The target is an N-acetyltransferase from Gemella, and the sequence used here may cover just one domain of the protein. The site addressed by the 89-residue minibinder consists of a helix, a nearby glycine-rich loop and a few neighboring residues.

Target sequence: MEFRLNSTGEKLYFGDNENIANIYLLFPKKSDKVQVITKIYVDEQYRGQGIAGKLMATVVEYANKNNIKLEATCPYAISWFEKNNKDK

Starting binder sequence: MEEYYMKINDDDAMVIIKDDDVQFVIVYLKSEEKYKKLKDYARKNFPKQKVYGRENYDGYNLVIIDTEGLSEEEIEEIVKKVEEFVKSQ

Folding the sequences together gives this model.
Amino acid sequence: MEFRLNSTGEKLYFGDNENIANIYLLFPKKSDKVQVITKIYVDEQYRGQGIAGKLMATVVEYANKNNIKLEATCPYAISWFEKNNKDK
Amino acid sequence: MEEYYMKINDDDAMVIIKDDDVQFVIVYLKSEEKYKKLKDYARKNFPKQKVYGRENYDGYNLVIIDTEGLSEEEIEEIVKKVEEFVKSQ
């Protein structure tokens, strides 16, 4: 499963069209080097595949490569960071 | 991913997360005192569950209870006990 980044660098999604994606993660820019994970959506038909965790791993890899500090307001992302001992 | 929001009182709320690889009960508390008390209560009363804390998260203090492996009934019992405890503070 390959995720795409939208043109503004603030959304990871699956499929060809970000506007109708059934799997996505929103992480809008807070400042020049800080982005905030605000939402993770995985449609019910895709449950049981660990996709939310894959979205998190992807956004963390992207952020590391681009020297972006990630913060989170989304409850899933907060819990994921606590479980994986990643300080944000 | 399923997220269930539940208001506890004017200041405090709970979010229950159920997903394929993680299940959490996350308690949002404005009071630092309630945060410390709930964290201690949860660790004592749910000793098999990992309990995490995060302070100063957007005006809230969070107690995060990992409920992985628990049945829906077991999670409901945790939610009920947490709600009762927070309301009593």
């Amino acid at each position: 499963m390959e995720f795409r980044l939208n043109s503004t660098g603030e959304k990871l999604y699956f499929g060809d069209n970000e506007n109708i994606a059934n799997i996505y993660l929103l992480f809008p820019k807070k400042s020049d080097k800080v982005q905030v994970i605000t939402k993770i959506y995985v449609d019910e038909q895709y449950r049981g595949q660990g996709i939310a965790g894959k979205l998190m791993a992807t956004v963390v890899e992207y952020a590391n490569k681009n020297n972006i500090k990630l913060e989170a307001t989304c409850p899933y992302a907060i819990s994921w960071f606590e479980k994986n001992n990643k300080d944000k | 991913m399923e997220e269930y929001y539940m208001k506890i009182n004017d200041d405090d709320a709970m979010v229950i997360i159920k997903d394929d690889d993680v299940q959490f009960v996350i308690v949002y508390l404005k009071s630092e005192e309630k945060y410390k008390k709930l964290k201690d209560y949860a660790r004592k009363n749910f000793p098999k569950q990992k309990v995490y804390g995060r302070e100063n998260y957007d005006g809230y203090n969070l107690v995060i209870i990992d409920t992985e492996g628990l049945s829906e009934e077991e999670i409901e019992e945790i939610v009920k006990k947490v709600e009762e405890f927070v309301k009593s503070q």

All structures and effects on binding described here were computed, and none has been checked by experiment.

In the starting model, the binder's strands lay against the target helix. Binder V15, I17 and I26 gathered around target P75, while binder M1, I17 and V22 met target Y76. Further along, binder Y57 and L62 touched target I78, binder Y52 and I64 rested against target E82, and binder F24 covered target S79 and K83. Polar contacts flanked this patch: binder E2 formed a salt bridge with target R47, binder D66 and E68 paired with target K83, and binder D20 hydrogen-bonded to the target backbone at Q49 and G50.

Each candidate was made from the best design so far, called the reference, and compared with it. Changes always refer to binder residues.

## Candidate 1: E2K+Y28Q

E2K+Y28Q scored about level with the reference and was not kept. On the first strand, lysine still lay against target R47, but it replaced a salt bridge with two positive charges side by side. On the third strand, Y28 had only grazed target T73, P75 and I78, and glutamine made no lasting contact. The tolerance of a charge reversal suggests that the R47 salt bridge contributed little, as is common for ion pairs exposed to water.

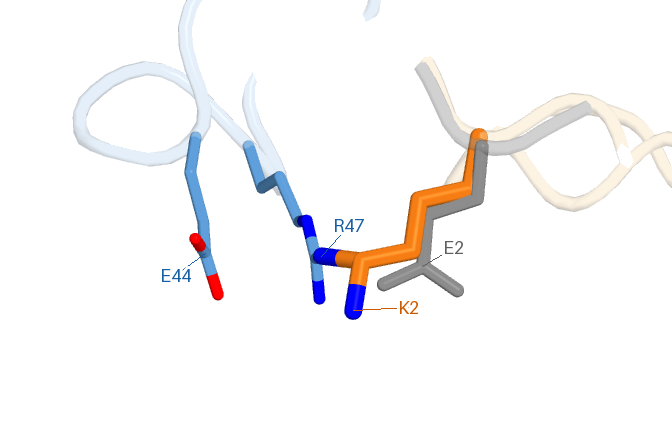
E2K is shown near target E44 and R47, with the old side chain in gray, the new one in orange and target residues in blue. Dashes in these pictures mark polar contacts in a single prediction; some don't hold up in repeat predictions, and the text doesn't count them.

## Candidate 2: I64R

I64R scored below the reference. Isoleucine on the fifth strand had rested against target E82, and with arginine the binder could not be placed reliably. A positive charge near a glutamate looks attractive, but arginine is also long and costly to remove from water. The position may have needed a compact nonpolar group more than a complementary charge.

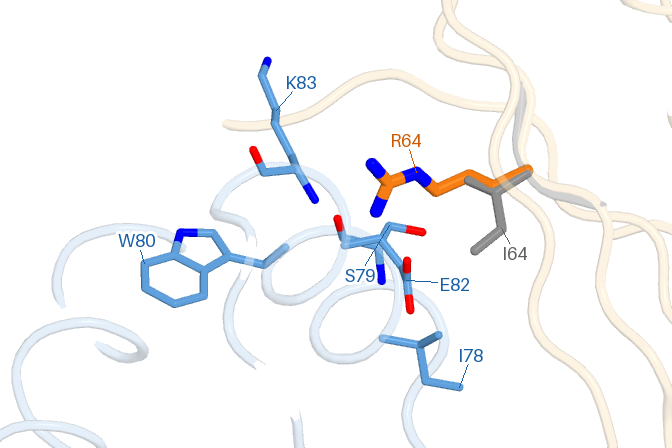
I64R is laid onto the earlier design's pose, beside target I78, S79, W80, E82 and K83.

## Candidate 3: L62Y+D66Q

The pair L62Y+D66Q also came in below the reference. Both positions lie on the fifth strand, where L62 had touched target I78 and D66 had formed a salt bridge with target K83. The candidate's pose was too uncertain to reveal new contacts. Added bulk, lost charge or both could have been responsible, and this comparison alone could not separate them.

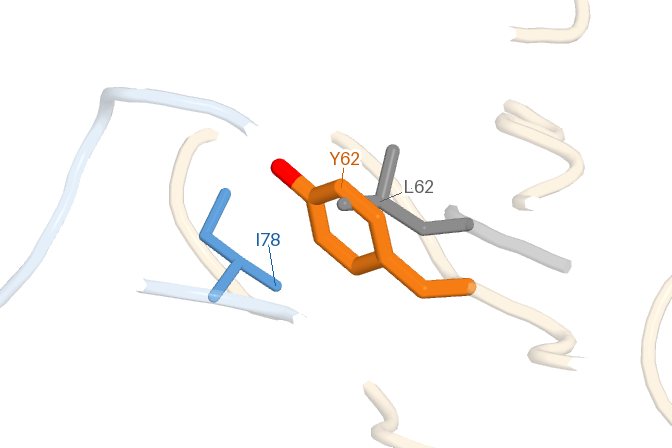
L62Y is shown with target I78.

## Candidate 4: E3Q

With E3Q, the design scored much as before, and the reference stayed. This first-strand glutamate had brushed target C74, P75 and Y76, whereas glutamine brushed only P75. Neither side chain was closely engaged, which probably explains why removing the charge mattered so little.

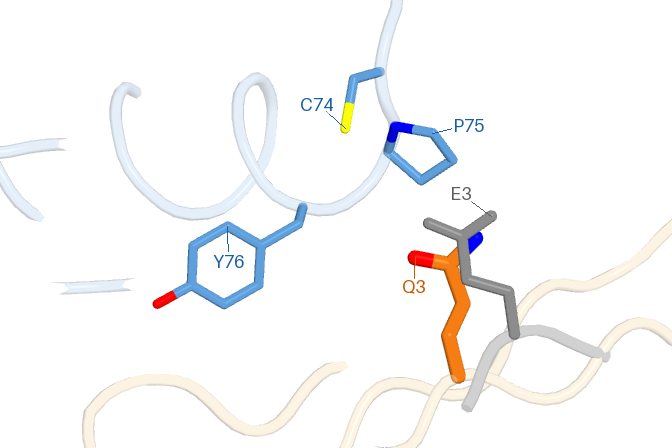
E3Q appears beside target C74, P75 and Y76.

## Candidate 5: D21E+I64V

D21E+I64V scored below the reference. Loop residue D21 had made only glancing contact with target G50, G53, Y76 and K83, while I64 had leaned on target E82. Each change was conservative, adding or removing a single carbon, yet no dependable binding arrangement emerged. Valine may have been too short at position 64, although the longer acid at 21 could not be ruled out as the cause.

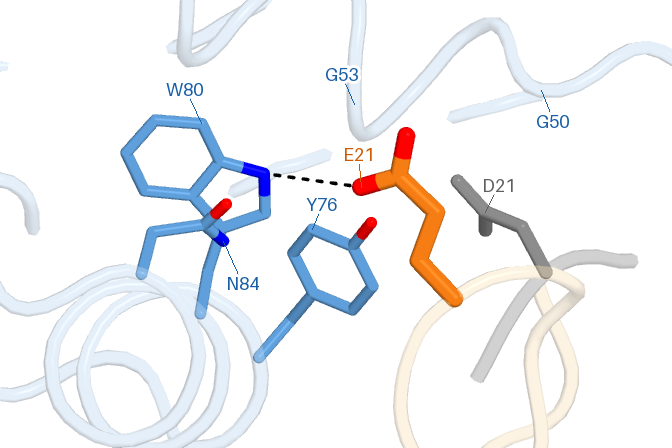
D21E is shown among target G50, G53, Y76, W80 and N84.

## Candidate 6: D66Q

On its own, D66Q fell below the reference. Aspartate had paired with target K83, and the glutamine variant had no reliable pose. Glutamine can form hydrogen bonds but cannot balance a lysine's charge, so this salt bridge probably mattered. The change was sufficient to give a setback like that of candidate 3, which left the effect of L62Y unknown.

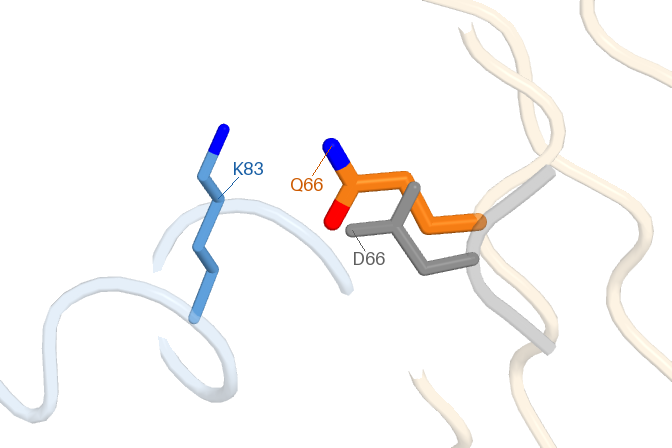
D66Q is shown next to target K83.

## Candidate 7: V22I

V22I scored on a par with the reference and was not adopted. Valine on the third strand had sat against target Y76, and isoleucine did the same. Both are nonpolar, beta-branched residues well suited to strands, and the extra carbon found no new partner in this model.

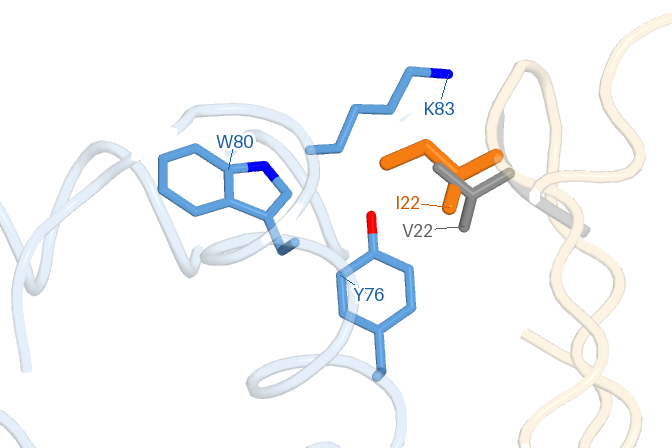
V22I appears with target Y76, W80 and K83.

## Candidate 8: D19T

D19T left the design roughly even with the reference, which was retained. The loop aspartate had skimmed target A52 and Y76, while threonine settled more closely against Y76. Binder D21 also gained packing and a hydrogen bond with that tyrosine, and binder V22 reached target S79. Meanwhile, binder Y57 lost its packing and backbone hydrogen bond with target T73. Gains in one area may have been offset by losses in another.

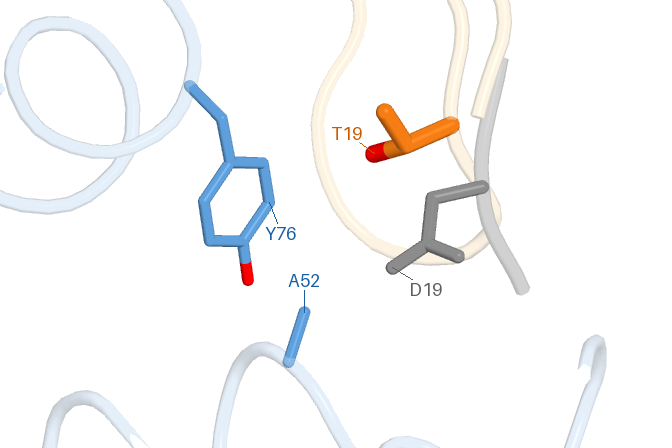
D19T is shown with target A52 and Y76.

## Candidate 9: I64L

I64L scored above the reference and took its place. Where isoleucine had rested against target E82, leucine only lightly touched I78 and E82, and binder L62 lost its contact with target I78. These contacts did not explain the gain. Leucine has the same size as isoleucine but branches further from the backbone, so one possibility is that its shape fitted more easily beside the target helix.

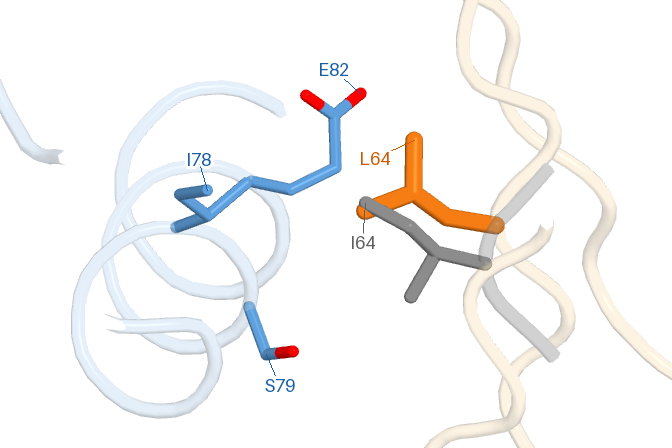
I64L is shown beside target I78, S79 and E82.

## Candidate 10: D58E

Adding D58E made no clear difference against the new reference, and the change was dropped. The loop aspartate had lacked a stable partner, whereas the longer glutamate reached target T73. Binder L62 also regained its contact with target I78. Extra contact alone was thus not enough to improve predicted binding.

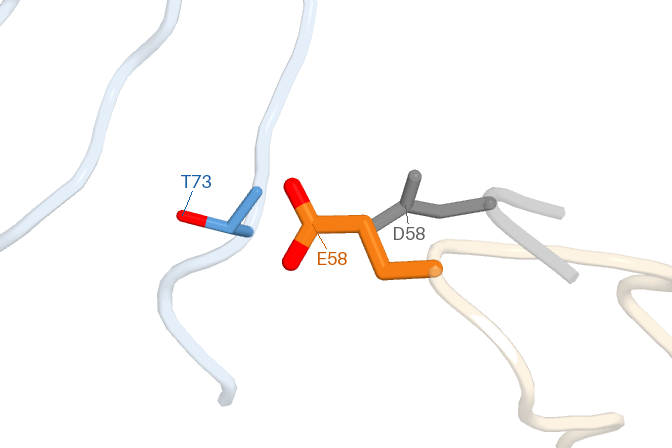
D58E appears near target T73.

## Candidate 11: R54I+L64N

R54I+L64N scored far below the reference. R54, on the fourth strand, had been in marginal contact with target I78, as had L64 with I78 and E82. After the changes, the model gave no trustworthy placement for the binder. Asparagine resembles leucine in outline but is polar, so the result was consistent with a nonpolar preference at 64. Losing the arginine could also have contributed.

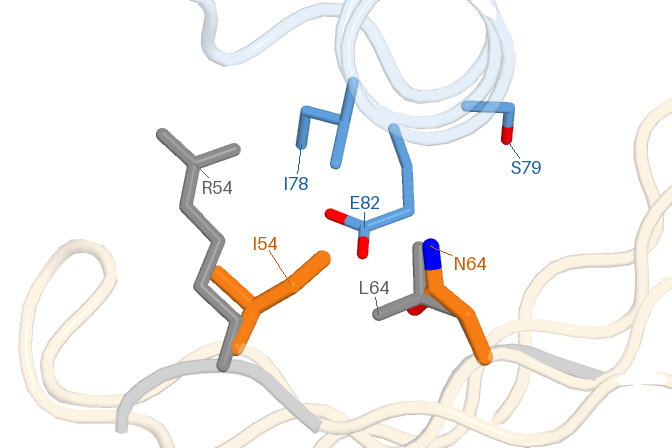
R54I+L64N is laid onto the earlier design's pose, with target I78, S79 and E82.

## Candidate 12: V22I+Y57I

Together, V22I+Y57I scored above the reference, and both were carried forward with I64L. Isoleucine at 22 kept valine's contact with target Y76 and extended to W80 and K83. On the fourth strand, Y57 had touched target A72 and I78 and hydrogen-bonded to the A72 backbone; isoleucine gave these up and lay against target T73. Binder R54 now rested on target I78.

It is tempting to credit Y57I, since V22I alone had been neutral. That earlier comparison lacked L64, however, and I22 reached more of the helix this time, so the gain could be assigned only to the pair.

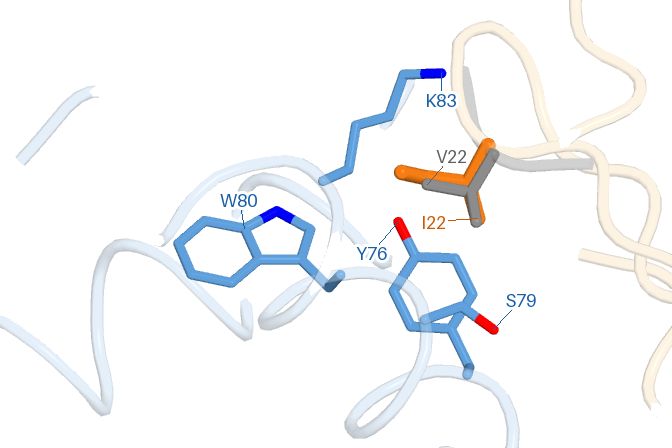
V22I is shown with target Y76, S79, W80 and K83.

## Candidate 13: L64Y

L64Y dropped the design far below the reference. By this stage leucine sat against target I78, and replacing it with tyrosine left the binder's position uncertain. A large, rigid ring with a polar tip probably could not be accommodated in the space that leucine occupied.

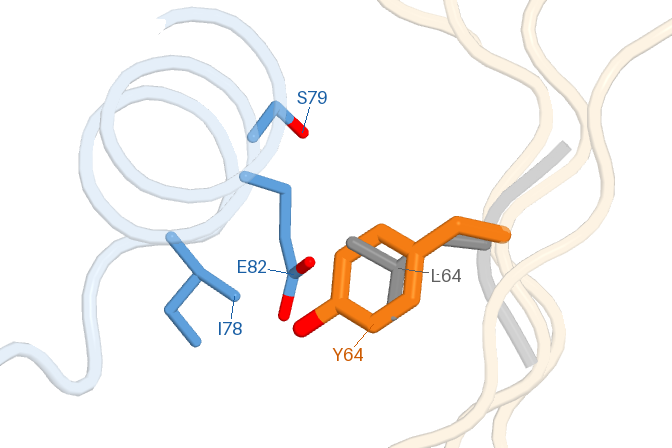
L64Y appears beside target I78, S79 and E82.

## Candidate 14: L64F

L64F likewise scored far below the reference. Phenylalanine preserved the contact with target I78 and reached P75, while binder V15 lost touch with that proline. Because phenylalanine lacks tyrosine's hydroxyl, the two results pointed to ring size or shape as the shared problem. A larger side chain can touch more of the target while disturbing the fit around it.

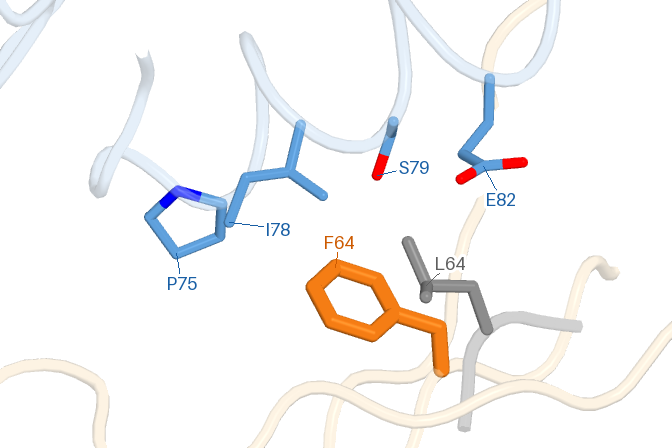
L64F is shown among target P75, I78, S79 and E82.

## Candidate 15: I26V

I26V scored far above the reference and joined the retained changes. This third-strand position touched target P75 both before and after losing a carbon, and the differences appeared elsewhere. Binder D20 recovered a hydrogen bond to the backbone of target Q49 and drew against G50, while binder I57 reached target I78. Binder V15 lost its contact with P75.

A plausible reading is that the smaller side chain let the sheet seat better over the proline, with benefits across the interface. The V15 contact had also disappeared with L64F, so its loss alone was unlikely to explain that earlier decline.

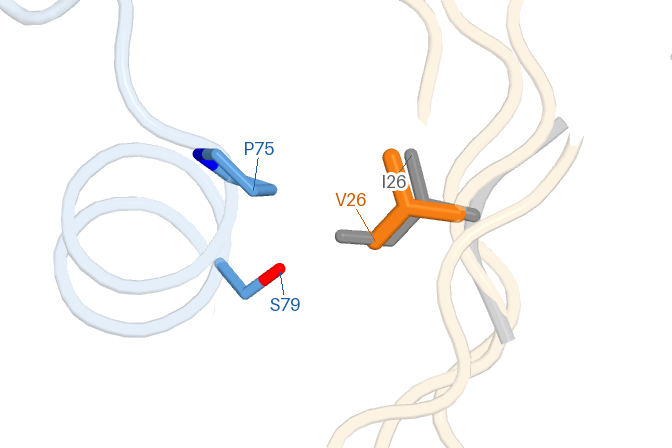
I26V is shown with target P75 and S79.

## Candidate 16: K80R

K80R roughly tied with the reference and was left out. Position 80 lies in the binder's second helix, where neither lysine nor arginine held any persistent contact with the target. The exchange preserved the positive charge and offered no evident route to altering the interface.

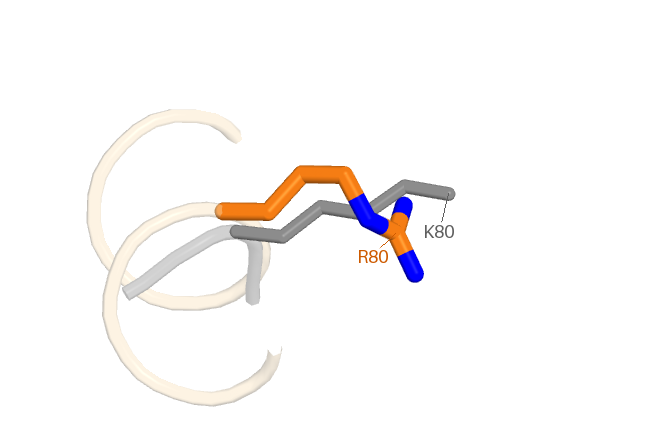
K80R is shown with no target residue close enough to draw.

## Candidate 17: K50D

The charge reversal K50D scored about the same as the reference and was not retained. Neither the old nor the new side chain in this binder loop engaged the target steadily. Even a drastic chemical change apparently mattered little without a partner across the interface.

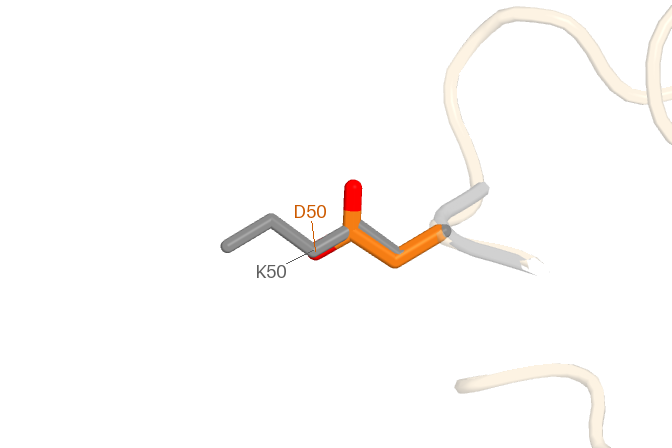
K50D appears without target residues, as none lies near enough to draw.

## Candidate 18: Y35F

Y35F scored neither clearly above nor clearly below the reference, which remained in place. The change removed a hydroxyl group from a side chain in the binder's first helix. Both aromatic residues lacked consistent target contact, in keeping with the neutral result.

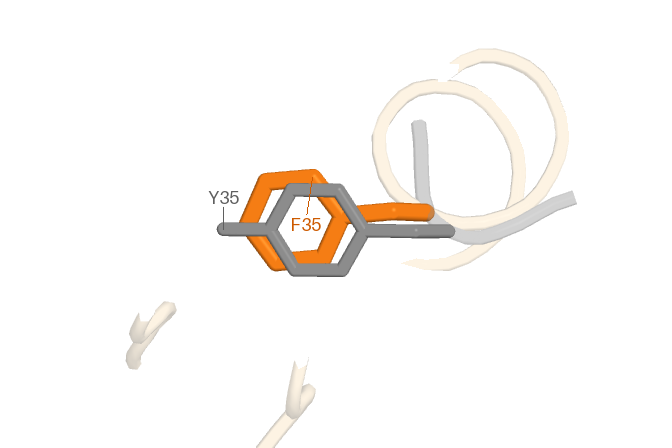
Y35F is shown with no target residue within drawing range.

## The final design and what the predictions favor

The best design was candidate 15, carrying V22I+I26V+Y57I+I64L. It scored far above the starting design, and its interface was predicted with confidence. Some unchanged residues had acquired new roles: binder R54 formed salt bridges with target E82 and D87, and binder D19 hydrogen-bonded to target Y76.

Final binder sequence: MEEYYMKINDDDAMVIIKDDDIQFVVVYLKSEEKYKKLKDYARKNFPKQKVYGRENIDGYNLVLIDTEGLSEEEIEEIVKKVEEFVKSQ

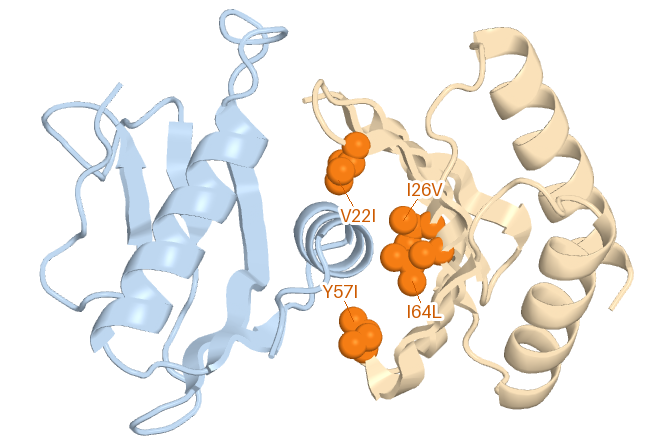
The whole final complex is shown with the target in pale blue, the binder in pale orange and side chains that differ from the start as orange spheres.

The predictions favor a binder sheet whose nonpolar side chains fit closely along the target helix from P75 to K83. Binder I17, I22, F24 and V26 carry much of this surface, with I57 and L64 meeting target I78. The clearest preferences are for valine over isoleucine at 26, facing target P75, and for leucine at 64. Isoleucines at 22 and 57 are supported as a pair.

Around that patch, the models favor an acidic residue at binder position 66, opposite target K83. Binder D20 at the glycine-rich loop, E68 near target K83 and R54 near target E82 and D87 supply further polar contacts, although none was varied alone. Changes at the fringe or away from the interface offered little predicted benefit. For predicted binding, the changes to avoid are neutralizing D66 with glutamine and placing an aromatic ring or arginine at 64; valine and asparagine there are also suspect, though each was seen only alongside another change.